# Reading the interface between a minibinder and a bacterial Cache domain

The starting design is a 68-residue minibinder with four helices, set against loops and strands of its target, a bacterial single Cache domain-containing protein.

Target sequence: MRKTLLVMLCTAGIHLTAQAGEFGTAEEAKAMLEKAVTAVEADKASALEKFTKGEDGFKDRDLYPYCGGPDGAFTAHPTLVGKSLKELKDKEGKALGEEIYAKAQPGTISEVSYMWPRPGSDTPVEKVTFVTKAADQVCVVGYYK

Starting binder sequence: GDEELEKLIRKDIAKAIERLKKTKPSFAEMYYEENIKKVVEEAMKENKEKGLTPEELEKFIYFMMQMI

The binder's last residue, I68, nestles among target Y66, F74, L88, Y114 and W116. Binder helix 2 covers target L80 and L88, helix 3 lies along target T79, and helix 4 reaches the target loop bearing P119 and D122. All structures and effects described here come from computation, with no experimental measurement.

## 1. What does F63E do in binder helix 4?

Prediction: The variant is predicted to bind far better than the start and becomes the current lead. Glutamate rests against target P119 just as phenylalanine did. Nearby, binder Y62 and Q66 gain contacts with target G120, while binder Y31 settles against target T79. A polar side chain may suit this loop edge better than an aromatic ring, letting its neighbors engage.

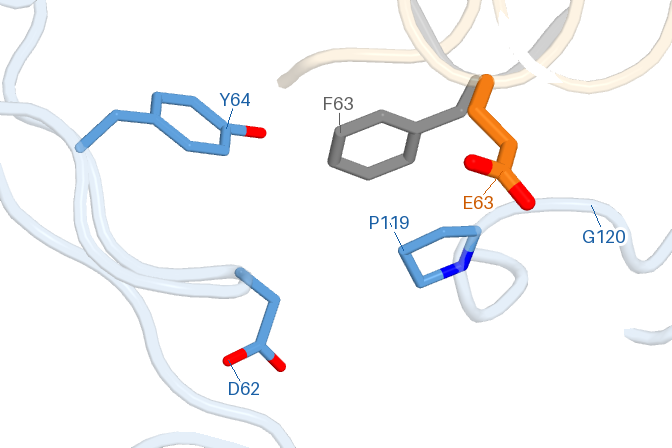
F63E beside target D62, Y64, P119 and G120, with the old side chain gray, the new one orange and target residues blue. Throughout, dashed lines are the polar contacts of just the one model drawn; the text counts only contacts that most of the models share.

## 2. How does F27M fare in helix 2?

Prediction: It gives a poorer predicted binder, so F27 stays. The phenylalanine ring lies against target L80, L88 and W116, whereas methionine finds no lasting contact. Although also hydrophobic, the flexible chain apparently fails to settle on this patch.

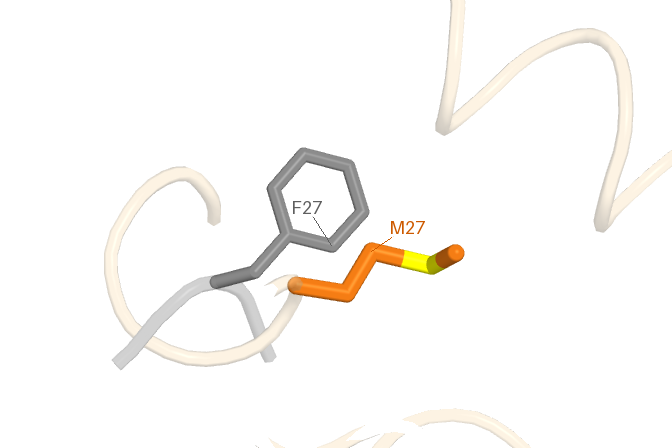
F27M with the old binder laid onto the new pose and no target residue near enough to draw.

## 3. What happens with I68P at the binder's C terminus?

Prediction: The substitution is computed to be unfavorable and is dropped. Proline still touches target L88 and W116, but trades target F74 for Y66 and loses the backbone hydrogen bond to target Y114. Its ring constrains the backbone and removes the amide hydrogen, which may suit this terminal site poorly.

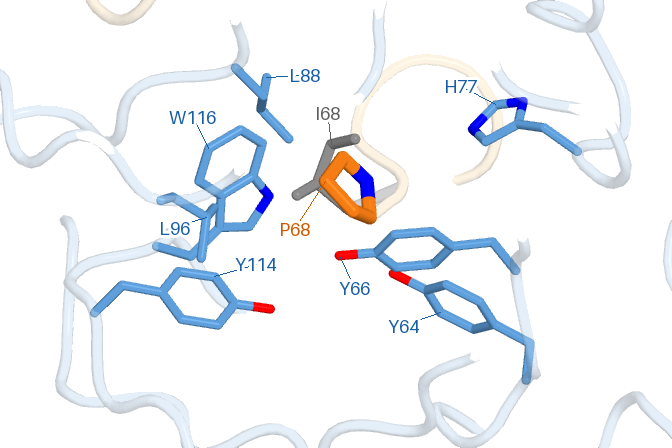
I68P among target Y64, Y66, H77, L88, Y114 and W116.

## 4. What follows from K24M in the loop after helix 1?

Prediction: This design is predicted to bind better and takes over as the current lead. Lysine lies along target D90 and K91, hydrogen bonding to the D90 backbone. Methionine instead meets target W116 and P117, whose rings plausibly offer an uncharged chain a good nonpolar surface to cover.

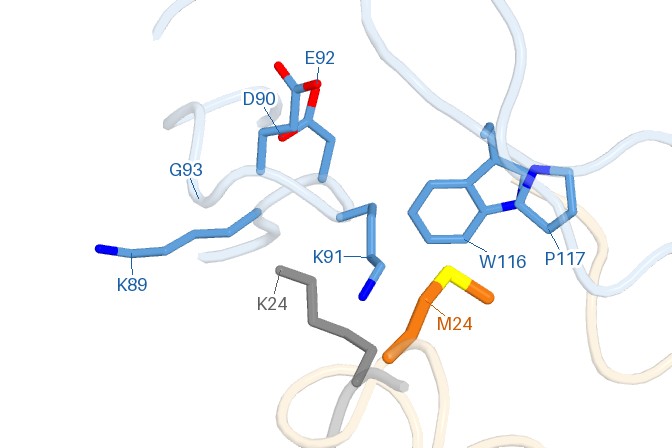
K24M near target D90, K91, W116 and P117.

## 5. What do F27L, Y32D and M64L do together?

Prediction: They make a better predicted binder, and all three enter the current lead. Binder L27 keeps only target W116 from the patch that phenylalanine covered. In a binder loop, D32 forms a salt bridge with target K83, where tyrosine had no stable partner. On helix 4, L64 adds target P78 to the T79 contact that methionine made.

Elsewhere, binder M24 reaches target P124 and binder S26 engages target K89, while the terminal hydrogen bond to target Y114 disappears. The charge pairing and added packing could both help, but no single substitution can be credited.

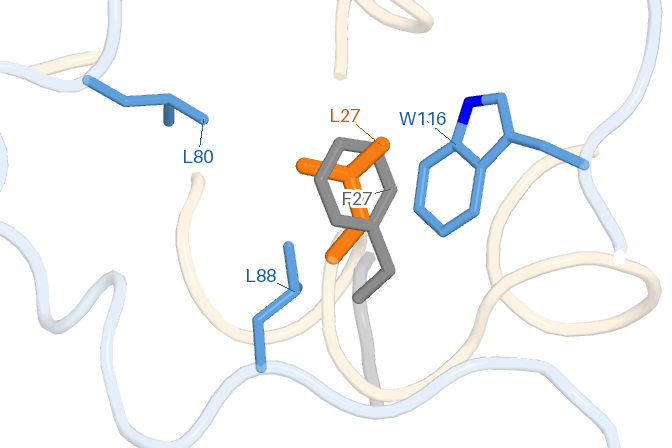
F27L with target L80, L88 and W116.

## 6. How does the terminus respond to I68T?

Prediction: Binding is predicted to be worse, and I68 is retained. Threonine preserves the backbone hydrogen bonds to target Y64 and K127 and adds a bond to target H77, but loses isoleucine's contacts with target F74 and Y114. The new bond may not repay the cost of burying a hydroxyl in a largely aromatic pocket.

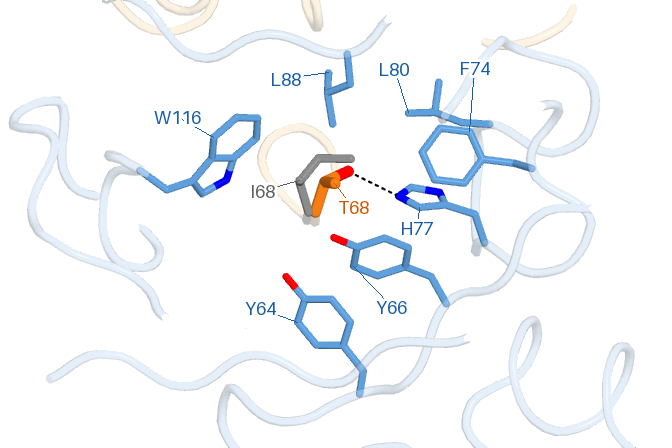
I68T surrounded by target Y64, Y66, F74, H77, L88 and W116.

## 7. What is the effect of M24V?

Prediction: The change is computed to be about neutral, so the current lead keeps M24. Valine holds on to target K91 and W116 but gives up P117 and P124, while the backbone of binder K22 gains a hydrogen bond to target K91. A shorter nonpolar side chain seems sufficient in this loop.

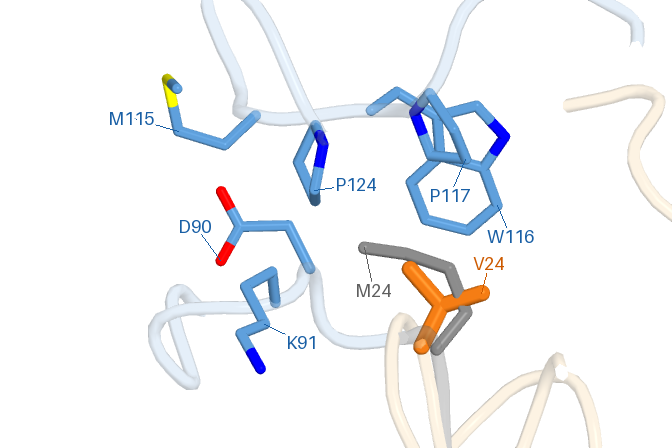
M24V near target K91, W116, P117 and P124.

## 8. What comes of combining T23Y, M30W and D32W?

Prediction: The result is a far poorer predicted binder, and none of the three is kept. On helix 1, threonine touched only target D122, whereas Y23 spreads over target W116, P117 and P124, with binder M24 losing the latter two. W30 keeps target L88 but exchanges L80 and K83 for S84. W32 leans on target K83 without the salt bridge.

The bulky rings may displace interactions worth more than those they create, though their separate effects are unknown.

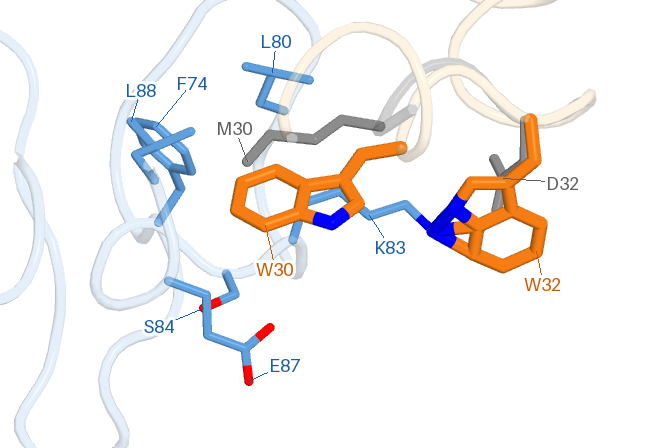
M30W and D32W with target L80, K83, S84 and L88.

## 9. Does Y31F, in the loop after helix 2, matter?

Prediction: The variant is predicted to bind about as well, and Y31 stays. Removing the hydroxyl ends the hydrogen bond and packing with target T79, while the ring remains on target L80. That bond appears to add little, perhaps because water can satisfy the threonine equally well.

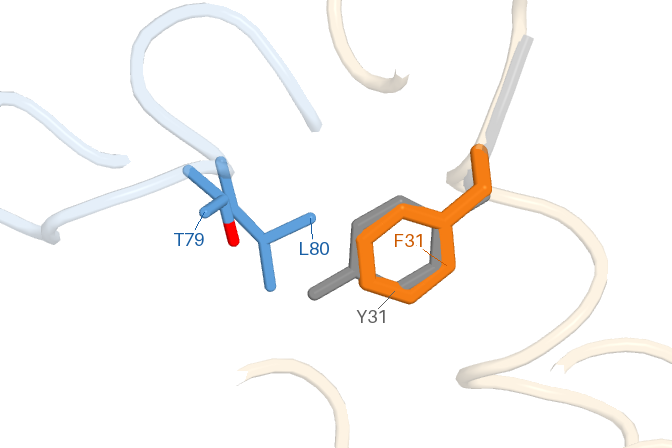
Y31F beside target T79 and L80.

## 10. How do N35V, K38Q and V39Q affect helix 3?

Prediction: The set is computed to be unfavorable and is left behind. V35 touches target L80 and K83 but cannot reproduce asparagine's hydrogen bond to the target T79 backbone. Q38 loses lysine's bond to the target V81 backbone, although both new glutamines still meet T79. Binder Y31 also lets go of target T79, and binder Y62 of target G120. Weaker hydrogen bonding along the target's T79 loop is a plausible cause, but the blame cannot be divided.

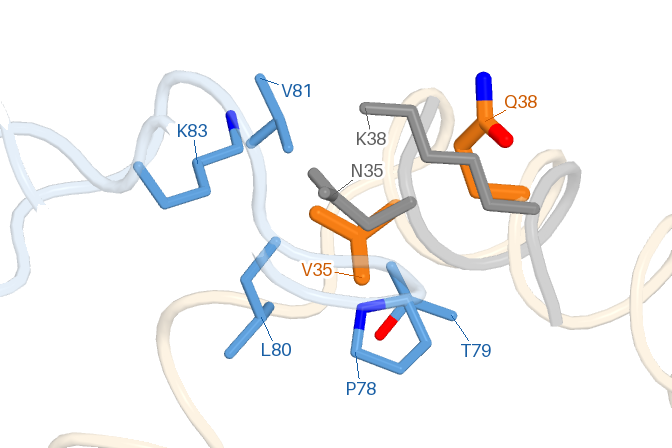
N35V and K38Q along target P78, T79, L80, V81 and K83.

## 11. What does E63Q change?

Prediction: Computed binding is essentially unchanged, and E63 remains. Glutamine sits on target P119 as glutamate does. Since a neutral amide serves equally well, the gain in round 1 probably reflects replacing the ring with a flexible polar chain more than adding negative charge.

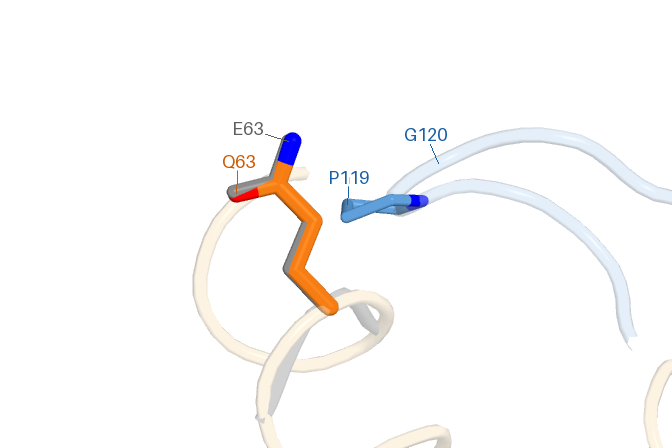
E63Q next to target P119 and G120.

## 12. How does S26Q play out in helix 2?

Prediction: It yields a comparable predicted binder and is not adopted. Serine touches target K89 and bonds to its backbone. The longer glutamine keeps that bond, adds another to the target E87 backbone and rests on target L88, while binder M24 loses target P124. The cost of ordering a longer side chain may cancel the extra bond.

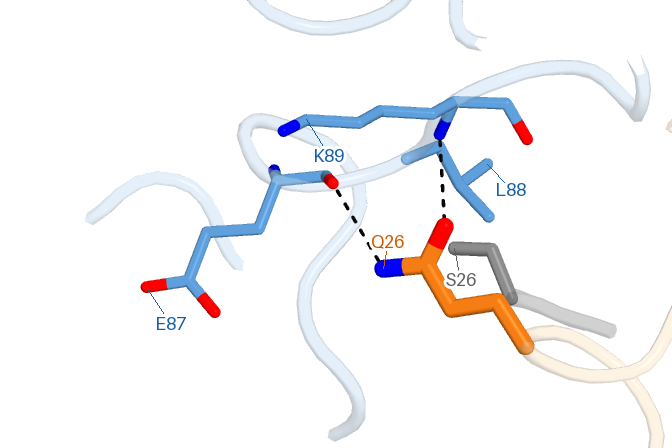
S26Q alongside target E87, L88 and K89.

## 13. What happens when I68A shortens the last side chain?

Prediction: The design is predicted to bind about equally well, so the current lead keeps I68. Alanine loses side-chain contact with target F74, L88 and Y114 but stays against Y66 and W116. Its backbone now bonds to target Y66 and Y114 as well as Y64 and K127. Those bonds, and new contacts from binder T23, L27 and N35, may make up for the lost bulk.

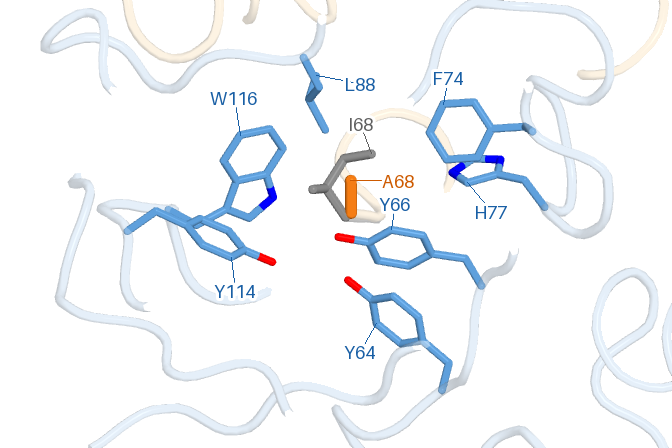
I68A among target Y64, Y66, F74, L88, Y114 and W116.

## 14. What does the charge reversal E29K do?

Prediction: It is computed to make little difference, and E29 stays. Neither glutamate nor lysine at this helix 2 position makes a persistent contact with the target, which likely explains the indifference to charge.

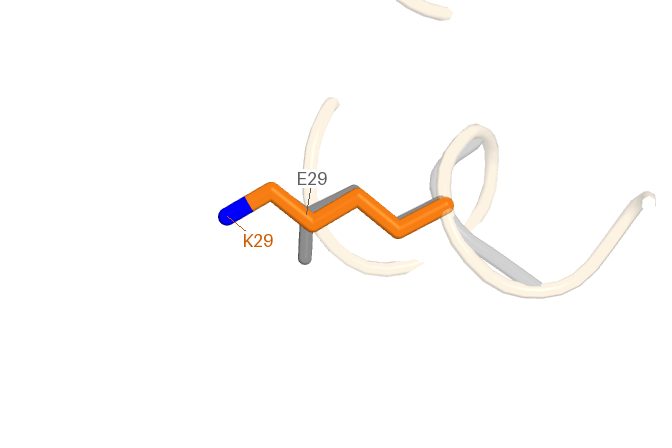
E29K, with no target residue close enough to be shown.

## 15. How does I68V compare with the current lead?

Prediction: The two are similar predicted binders, and isoleucine is retained. Valine no longer reaches target F74 or Y114, but preserves packing with target Y66, L88 and W116 and both backbone hydrogen bonds. Threonine has nearly the same shape and loses the same pocket contacts, so its poorer showing in round 6 points to polarity.

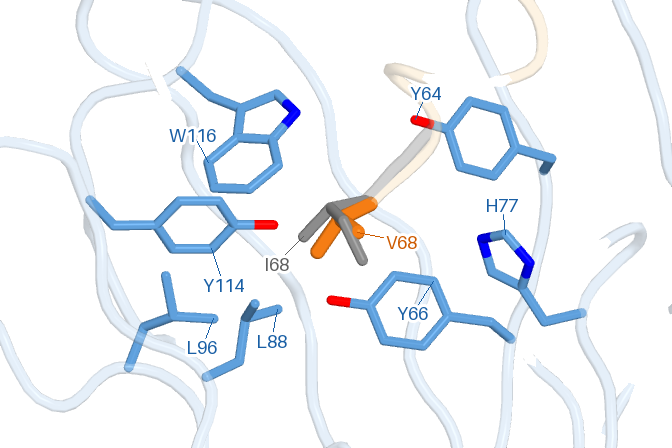
I68V with target Y64, Y66, L88, Y114 and W116.

## 16. What is the joint effect of M30F, E42D and E63D?

Prediction: The combination is predicted to bind worse and is set aside. F30 meets target L80, K83 and L88, as methionine does. On helix 3, residue 42 only grazes the target in either form. D63 stays on target P119 and adds a hydrogen bond to the G120 backbone, while binder M24 loses target P124. These modest differences do not explain the decline.

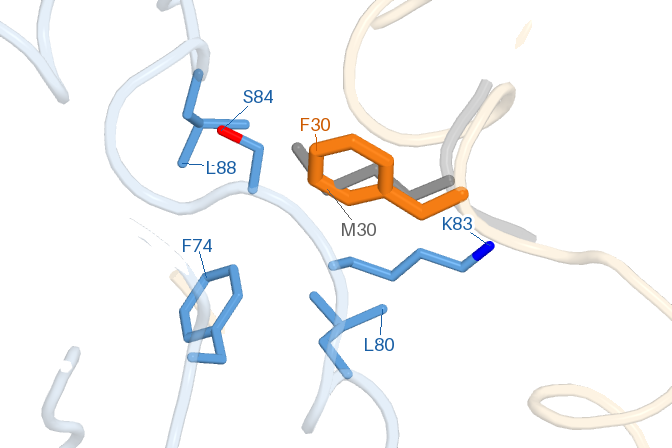
M30F near target F74, L80, K83, S84 and L88.

## 17. What results from V39L in helix 3?

Prediction: Leucine is computed to be unfavorable, so V39 stays. Both side chains rest on target T79, and binder M24 gains a contact with target D90, leaving no obvious cause in the contacts. One possibility is that compact valine fits the space beside T79 better than a longer chain.

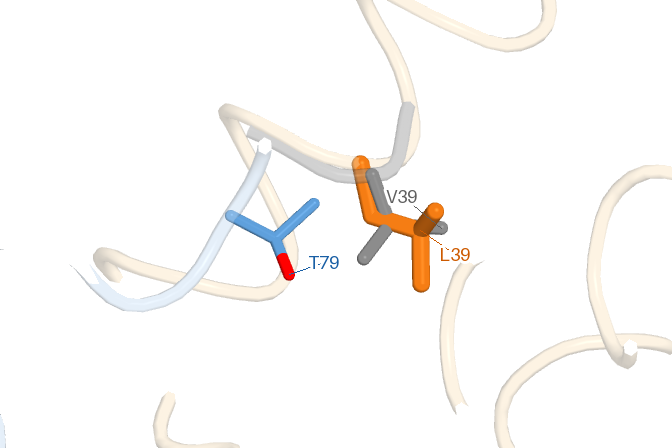
V39L against target T79.

## 18. How do R19Q, L64S and Q66L fare together?

Prediction: The design is predicted to bind far worse, and the current lead stands. Q19 on helix 1 loses arginine's salt bridge with target D122. S64 merely brushes target T79, where leucine covered both P78 and T79. L66 keeps its backbone bond to target W116 and packs against that residue, but forfeits glutamine's hydrogen bonds to the target G120 and S121 backbones. Weakening several attachment points at once probably accounts for the size of the drop, though none is tested alone.

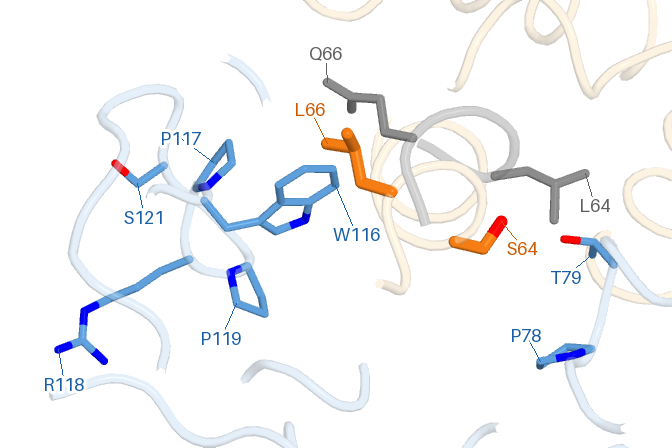
Q66L and L64S with target P78, T79, W116, P119 and S121.

## What do the predictions favor against this target?

The best design overall comes from round 5. It carries K24M, F27L, Y32D, F63E and M64L, and is a far better predicted binder than the start, with a confidently modelled interface.

Final binder sequence: GDEELEKLIRKDIAKAIERLKKTMPSLAEMYDEENIKKVVEEAMKENKEKGLTPEELEKFIYELMQMI

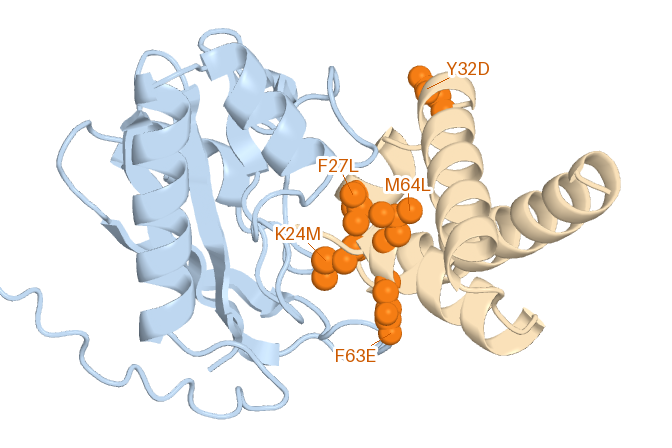
The final complex, with the target pale blue, the binder pale orange and side chains that differ from the start as orange spheres.

The clearest preferences are for a polar glutamate or glutamine at binder position 63, beside target P119, and a nonpolar methionine or valine at 24, against target W116. At binder position 68, the predictions favor isoleucine, valine or alanine in the aromatic pocket, with the backbone bonded to target Y64 and K127.

Evidence from grouped substitutions is less specific. It supports binder L27, M30 and L64 on the nonpolar surfaces of target W116, L80 and P78, respectively, and salt bridges from binder R19 to target D122 and binder D32 to target K83. It also supports keeping binder N35, K38 and Q66 as hydrogen bond partners for the target's loop backbones. Binder positions 26, 29 and 31 tolerate the alternatives tried.

On the binder, the predictions argue against phenylalanine at 63, lysine at 24, methionine at 27, leucine at 39, proline or threonine at 68, and large aromatics introduced together at 23, 30 and 32.